# Fitting a nanobody to bacterial dodecin

The target is a bacterial dodecin domain-containing protein, and the site is a stretch of β-sheet with a helix alongside. Much of its surface is polar or charged, and such groups are already well served by water. A binder has to replace that water with suitably placed partners while making use of whatever nonpolar surface is available.

Target sequence: MSIARVTEISATSPHGFDDAVKQGLKRASKTLRNIKGVWIKDQNGLVENGELKEFKVNMLVTFELEE

Starting nanobody: QVQLVESGGGLVQAGGSLRLSCAASGRTSSINIMGWFRQAPGKEREIVGAILGPRGSTYYADSVRGRVTISRDYAQNTVYLQMNSLKPEDTAVYYCAADGGRPFVEISNEGDYDYWGQGTQVTVSS

Computed backbone of the complex, before any changes:
Amino acid sequence: MSIARVTEISATSPHGFDDAVKQGLKRASKTLRNIKGVWIKDQNGLVENGELKEFKVNMLVTFELEE
Amino acid sequence: QVQLVESGGGLVQAGGSLRLSCAASGRTSSINIMGWFRQAPGKEREIVGAILGPRGSTYYADSVRGRVTISRDYAQNTVYLQMNSLKPEDTAVYYCAADGGRPFVEISNEGDYDYWGQGTQVTVSS
Repeated sequence: MSIARVTEISATSPHGFDDAVKQGLKRASKTLRNIKGVWIKDQNGLVENGELKEFKVNMLVTFELEE
Repeated sequence: QVQLVESGGGLVQAGGSLRLSCAASGRTSSINIMGWFRQAPGKEREIVGAILGPRGSTYYADSVRGRVTISRDYAQNTVYLQMNSLKPEDTAVYYCAADGGRPFVEISNEGDYDYWGQGTQVTVSS
């Protein structure tokens, strides 16, 4: 029997929202096994001089614990 | 670096309300997330909730969902925890915590928070 669990993470990238998700999941995979999905809770951008400088994503990561 | 000071703790009867404050000072521009944790006697410290980013998105633990509200006053660098319908099991030392501008934070993981206050006691009598 596997047990599904959810954790929330905040990830930031200077390159784009898709990169923030990818890098966040990559970092999460170092400690979480069997990641099954991600829910994007929200996205925020820092704007300076009319340009997006930081891309932040808050997301829920679903993973399974195996016995 | 960053100093966090909690205030507003005290004794309150069950069913009552209490508002905790956490004032941040120092190099606060790097803070992305501010959270509230609590530790009851003999238990591990656990997340209560957090407020994230400039938009102020919030996270709440299931044990307190619907009874607490986290808000932020950006001008005063202060985060508030409004607690309502308090129960004796809410008795704990409450800690304010902040990240140091990390590119990755697991919200409920206390190890991902860089700065901590000294704690304020909340006691809920029956």

Residues are numbered sequentially along each chain, without an antibody numbering scheme. All structures and binding effects here, however plausible, are computed rather than measured. Each round makes substitutions in the baseline, the best design so far. The first baseline is the starting nanobody, which the calculation cannot place on the target with confidence.

## Round 1: Arg55Ala

Replacing Arg55 in the binder's CDR2 loop with alanine leaves predicted affinity essentially unchanged. The long, positive side chain becomes a methyl group, and the new residue only grazes target Asn44. With no reliable starting pose, there is no telling what the arginine was doing. The baseline keeps Arg55.

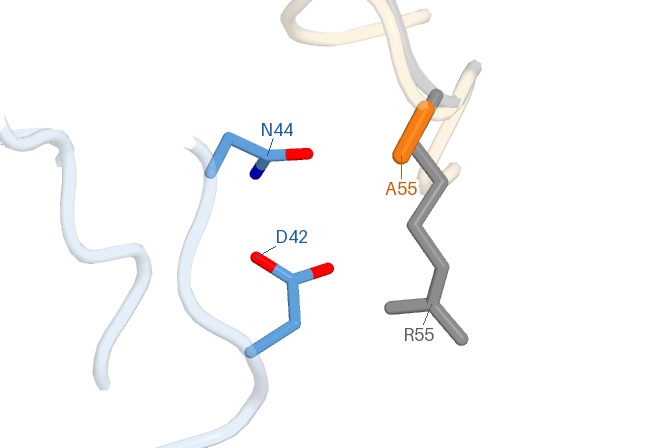
Arg55Ala near target Asp42 and Asn44, with the old side chain in gray, the new one in orange and target residues in blue. The close-ups each come from a single predicted structure, whose polar contacts are dashed; only those that persist from model to model count as bonds in the text.

## Round 2: Ile107Lys

Ile107Lys, in CDR3, is disfavored by the calculation. A branched hydrocarbon gives way to a flexible, charged chain, but neither version settles convincingly on the target, so contacts cannot explain the difference. Ile107 stays.

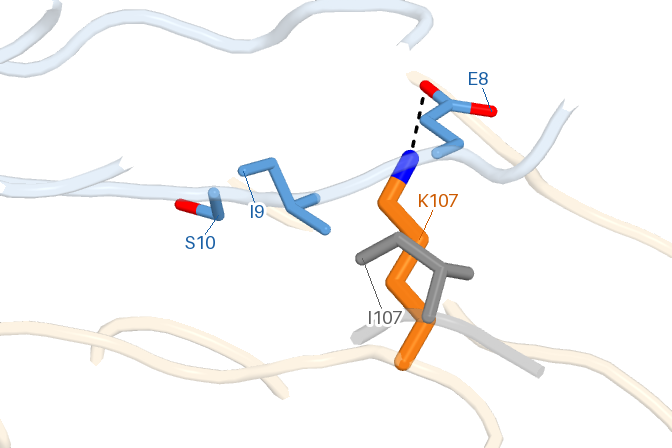
Ile107Lys with target Glu8, Ile9 and Ser10.

## Round 3: Leu52Tyr

With Leu52Tyr in CDR2, predicted affinity rises. The leucine design has no dependable pose, whereas the tyrosine hydrogen-bonds to target Glu8 and Lys41 and packs against target Glu8 and Asn58. Tyrosine probably suits this polar patch because its ring covers surface while its hydroxyl can both donate and accept hydrogen bonds. This design becomes the baseline.

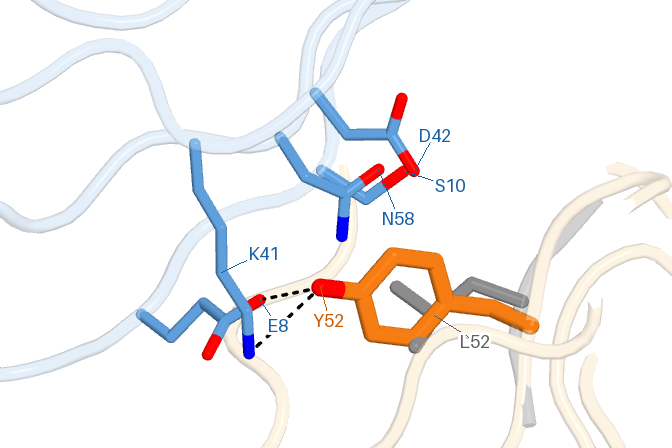
Leu52Tyr among target Glu8, Ser10, Lys41, Asp42 and Asn58.

## Round 4: Pro54Thr

Predicted affinity falls when Pro54 in CDR2 becomes threonine. The proline rests against target Asn44, while the threonine hydrogen-bonds to it, with one bond involving backbone. Meanwhile, binder Arg55 loses a salt bridge to target Asp42. The cause of the fall is uncertain, but new hydrogen bonds need not pay when they merely replace bonds to water. Pro54 is retained.

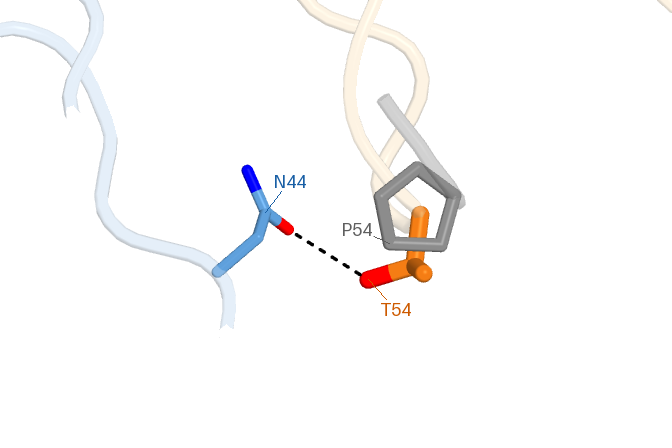
Pro54Thr beside target Asn44.

## Round 5: Glu106Asp

The calculation disfavors Glu106Asp in CDR3. Glutamate hydrogen-bonds to target Thr7 and packs on target Ile9. Aspartate, with the same charge and one less methylene, only brushes target Thr7, Glu8 and Ile9, and binder Tyr52 also stops packing on target Glu8. The shorter side chain appears unable to lie snugly against the strand, and the baseline is unchanged.

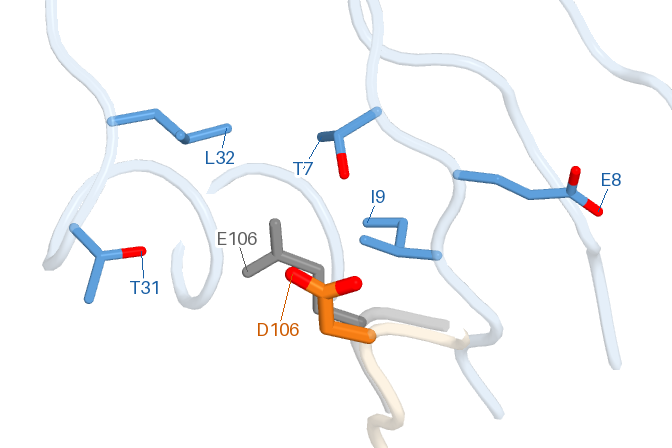
Glu106Asp with target Thr7, Glu8, Ile9, Thr31 and Leu32.

## Round 6: Val105Phe

Val105Phe, also in CDR3, makes predicted affinity fall steeply. Valine's backbone hydrogen-bonds to the backbone of target Ser10, as in paired β-strands. With phenylalanine, the nanobody can no longer be placed reliably. A backbone contact can still depend on the side chain: the ring may be too bulky, or may lack valine's strong preference for an extended conformation. Val105 remains.

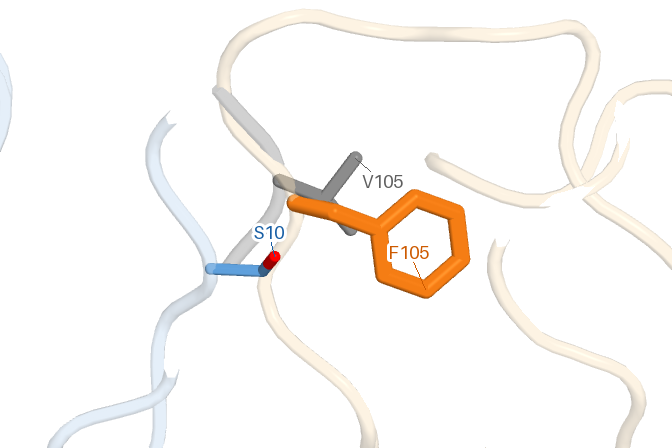
Val105Phe next to target Ser10.

## Round 7: Tyr59Trp

Exchanging Tyr59 in CDR2 for tryptophan is strongly disfavored by the calculation. The tyrosine packs against target Glu8, but the tryptophan design has no trustworthy pose. One plausible reading is that the double ring is too broad for the space beside that glutamate. The substitution is dropped.

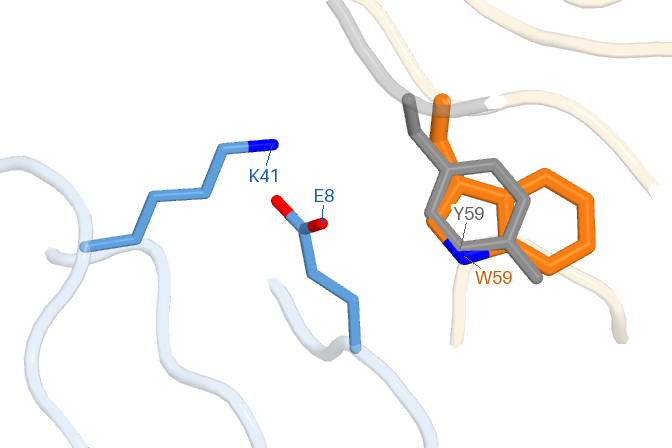
Tyr59Trp near target Glu8 and Lys41.

## Round 8: Val105Gln

Predicted affinity falls sharply with Val105Gln in CDR3. Valine's backbone pairing with target Ser10 again gives way to an uncertain pose. Glutamine and phenylalanine differ greatly in polarity, yet both are longer than valine and neither branches at the β-carbon. This suggests that shape matters here, and valine stays.

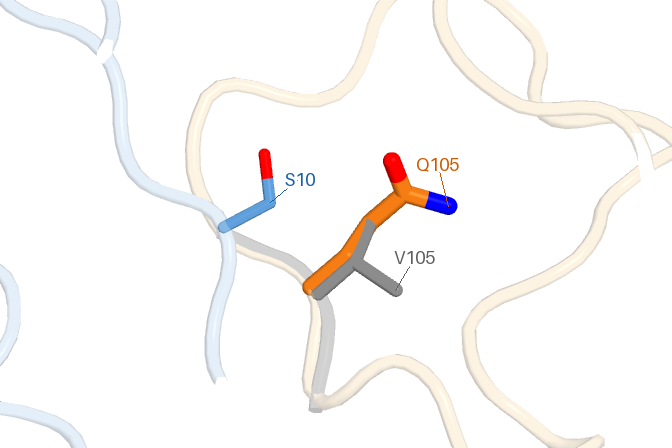
Val105Gln next to target Ser10.

## Round 9: Glu106His

For Glu106His in CDR3, the result is a large fall in predicted affinity. Glutamate's hydrogen bond to target Thr7 and its packing on target Ile9 are replaced by no dependable arrangement at all. The rigid imidazole ring may fit poorly along the strand, though there are no contacts to confirm this. The baseline keeps Glu106.

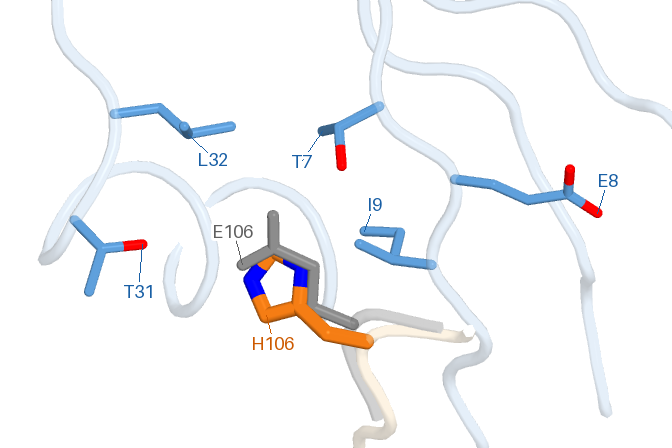
Glu106His with target Thr7, Glu8, Ile9, Thr31 and Leu32.

## Round 10: Tyr52Trp and Ser108Phe

Together, Tyr52Trp in CDR2 and Ser108Phe in CDR3 are heavily disfavored by the calculation. In the baseline, Tyr52 bonds to target Glu8 and Lys41 and packs on target Glu8 and Asn58, while Ser108 hardly reaches target Thr7. The double variant cannot be positioned with confidence. Losing the tyrosine hydroxyl or adding bulk at either position could be responsible, and neither substitution is kept.

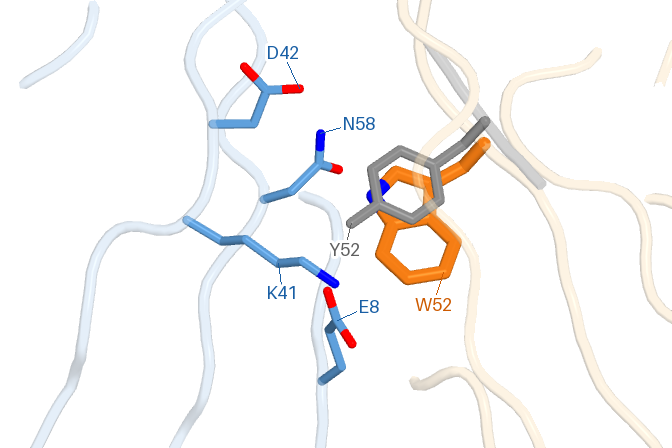
Tyr52Trp among target Glu8, Lys41, Asp42 and Asn58.

## Round 11: Asn32Trp and Pro103Glu

Combining Asn32Trp in CDR1 with Pro103Glu in CDR3 is favored by the calculation. Asn32 hydrogen-bonds to target Lys56, whereas tryptophan packs against both target Lys56 and Asn44. Binder position 103 keeps its backbone pairing with target Thr12, and binder Tyr52 gains packing on target Asp42. An indole ring can lie well against lysine's hydrocarbon stem, but the gain cannot be assigned to either substitution alone. Both enter the baseline.

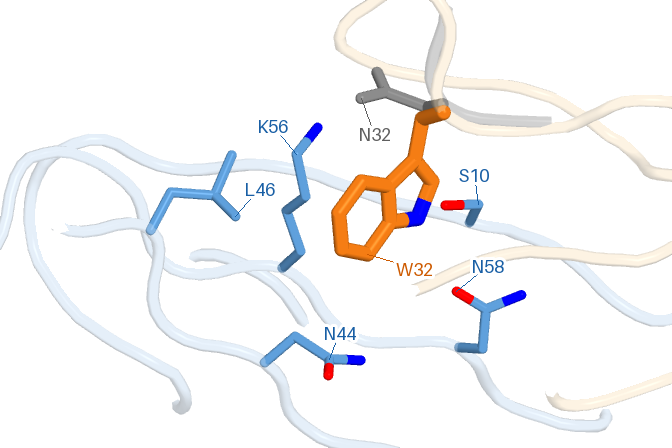
Asn32Trp with target Ser10, Asn44, Leu46, Lys56 and Asn58.

## Round 12: Tyr52Asn and Pro54Val

Predicted affinity falls a long way with the CDR2 pair Tyr52Asn and Pro54Val. Tyrosine's bonds to target Glu8 and Lys41 and its packing on target Asp42 and Asn58 shrink to asparagine's hydrogen bond with Asn58. Valine scarcely meets target Asn44, on which proline packs. Asparagine is probably too short to span the tyrosine's partners, but both positions lose contact and either could account for the fall. The baseline stands.

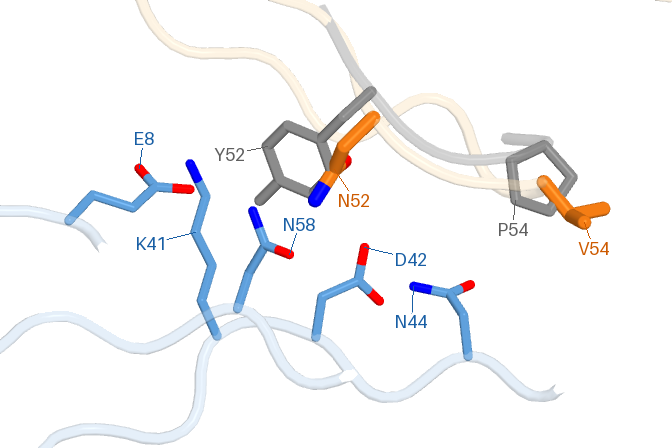
Tyr52Asn and Pro54Val with target Glu8, Lys41, Asp42, Asn44 and Asn58.

## Round 13: Trp32Lys

Changing Trp32 in CDR1 to lysine causes predicted affinity to fall. The lysine forms a salt bridge with target Glu54 and still packs on target Lys56, but gives up tryptophan's contact with target Asn44. Surface salt bridges often yield little in water, and this one seems a poor trade for a broad ring. Trp32 is kept.

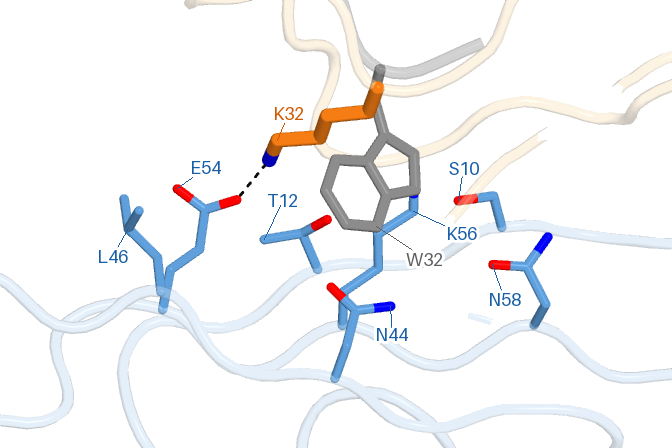
Trp32Lys with target Asn44, Leu46, Glu54 and Lys56 among the surrounding residues.

## Round 14: Phe104Gly

The calculation strongly disfavors Phe104Gly in CDR3. Phenylalanine packs between Ile9 on the target's strand and Gly24, Arg27 and Ala28 on its helix. Glycine makes only glancing contact with target Ser10, Ala11 and Arg27, and binder Tyr52 loses its packing on target Asp42. Binder Glu106 and Asp112 gain salt bridges to target Arg27, but these apparently cannot make up for vacating a largely nonpolar hollow. Phe104 stays.

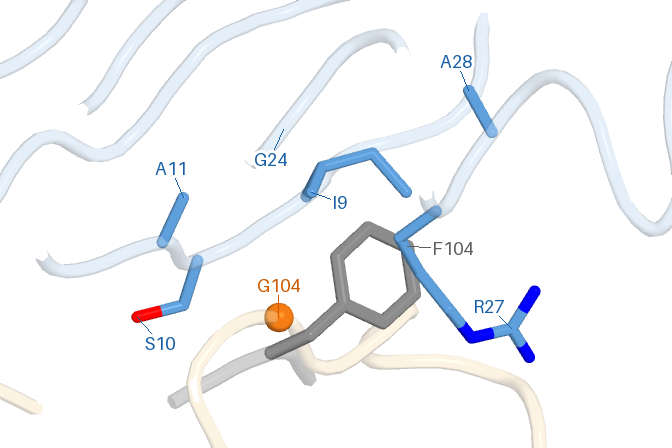
Phe104Gly with target Ile9, Ser10, Ala11, Gly24, Arg27 and Ala28.

## Round 15: Tyr59His

Tyr59His in CDR2 brings a rise in predicted affinity. Histidine preserves tyrosine's packing on target Glu8 and adds a hydrogen bond to it. Taken with the tryptophan in round 7, this suggests that the position suits a compact ring with a donor close to the carboxylate. His59 joins the baseline.

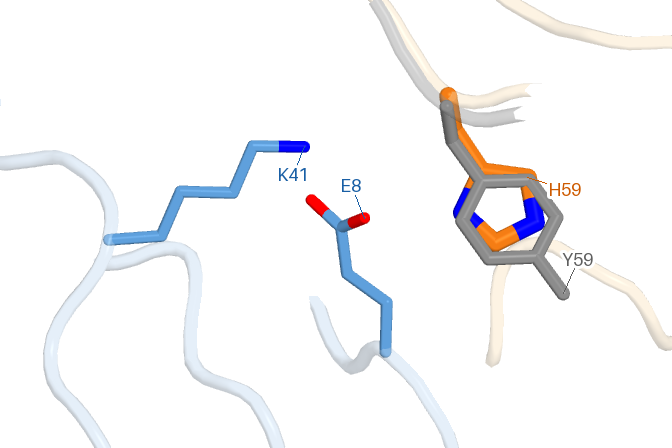
Tyr59His near target Glu8 and Lys41.

## Round 16: Ile107Met

Predicted affinity holds about level with Ile107Met in CDR3. Both residues pair backbone to backbone with target Glu8 and pack against it. The position seems to accept either nonpolar shape, which is consistent with lysine being disfavored earlier, although that comparison lacked a reliable pose. The baseline retains isoleucine.

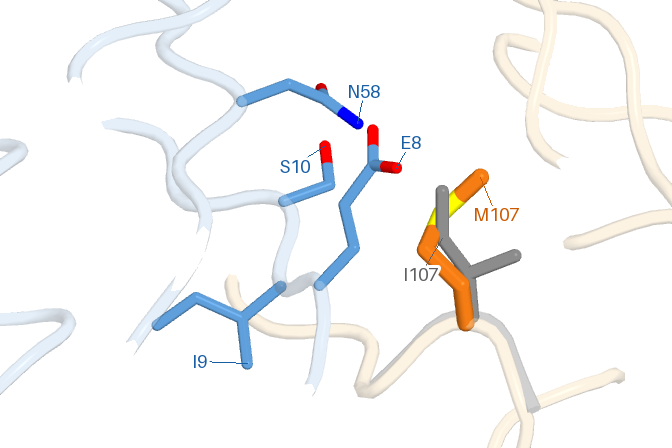
Ile107Met with target Glu8, Ile9, Ser10 and Asn58.

## Round 17: Glu106Ile

Glu106Ile in CDR3 makes little difference to predicted affinity. In the current baseline, glutamate hydrogen-bonds to target Thr7 and packs against it, while isoleucine packs on target Ile9 instead. Neither the charge nor the hydrogen bond is therefore essential in the model. A close fit to the strand may be what glutamate and isoleucine achieve and aspartate and histidine miss. Glu106 carries forward.

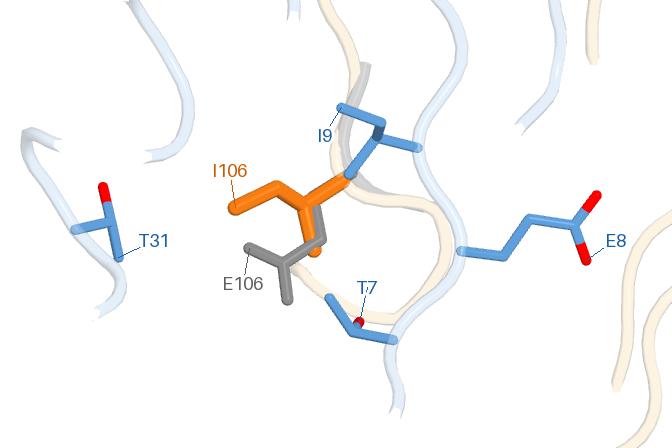
Glu106Ile with target Thr7, Glu8, Ile9 and Thr31.

## Round 18: Arg55Gln and Phe104Ile

The pairing of Arg55Gln in CDR2 with Phe104Ile in CDR3 is disfavored by the calculation. Arginine's salt bridge to target Asp42 becomes faint contact with target Asp42 and Asn44. Isoleucine packs on target Ala11, Gln23 and Arg27, missing phenylalanine's contacts with target Ile9, Gly24 and Ala28. Binder Tyr52 gains a hydrogen bond to target Asp42, and binder Asp112 a salt bridge to target Arg27. Poorer filling of the hollow would agree with round 14, but the lost arginine may also contribute. Neither substitution is adopted.

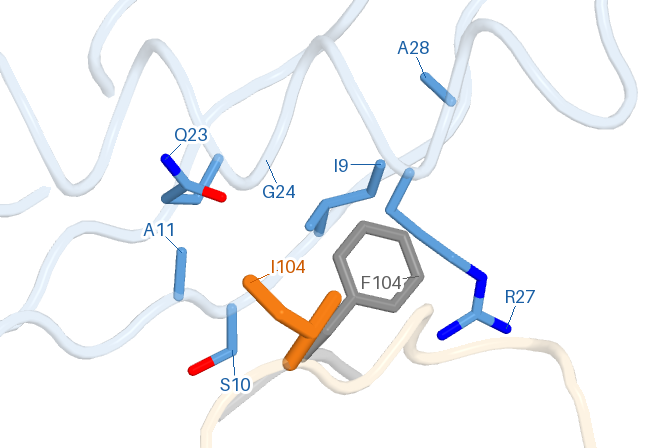
Phe104Ile with target Ile9, Ala11, Gln23, Gly24, Arg27 and Ala28.

## Round 19: Pro54Met

When Pro54 in CDR2 becomes methionine, predicted affinity rises. Proline's packing on target Asn44 is replaced by a backbone hydrogen bond to that residue and packing on target Leu46. Threonine also made such a bond and was disfavored, so the likelier benefit is a long, nonpolar side chain that reaches the leucine. Met54 is carried forward.

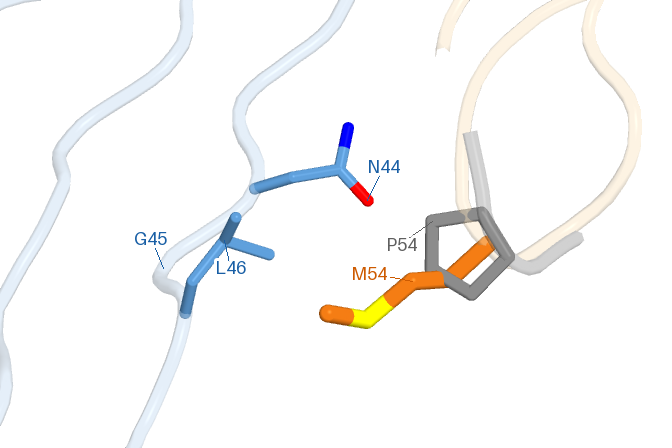
Pro54Met with target Asn44, Gly45 and Leu46.

## What this target wants from a binder

The best design overall comes from round 19 and carries Asn32Trp, Leu52Tyr, Pro54Met, Tyr59His and Pro103Glu. Its predicted affinity is far above that of the start, and its interface is modelled with confidence.

Final nanobody: QVQLVESGGGLVQAGGSLRLSCAASGRTSSIWIMGWFRQAPGKEREIVGAIYGMRGSTHYADSVRGRVTISRDYAQNTVYLQMNSLKPEDTAVYYCAADGGREFVEISNEGDYDYWGQGTQVTVSS

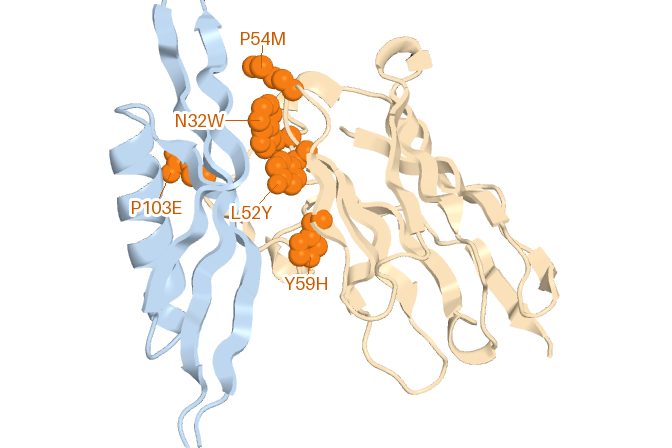
The final complex, with the target in pale blue, the binder in pale orange and side chains that differ from the start as orange spheres.

The predictions favor a CDR3 that runs alongside the target's strand, with binder Glu103, Val105 and Ile107 pairing through backbone with target Thr12, Ser10 and Glu8. Position 105 does best with compact valine, while 107 accepts isoleucine or methionine. In between, binder Phe104 fills the hollow between strand and helix, and 106 takes glutamate or isoleucine against target Thr7 or Ile9.

On the polar face, the predictions favor rings that both pack and hydrogen-bond: binder Tyr52 at target Glu8 and Lys41, and binder His59 at target Glu8. Binder Ser57 and Thr58, never varied, add bonds to target Asp42 and Lys41. Large, mostly nonpolar side chains suit the neighboring patch, where binder Trp32 covers target Asn44, Leu46 and Lys56, and binder Met54 also reaches Leu46.

The calculation argues against longer side chains at binder position 105, tryptophan at 59, aspartate or histidine at 106, lysine at 107 and removal of the ring at 104. It also disfavors giving up close packing for a new salt bridge or hydrogen bond.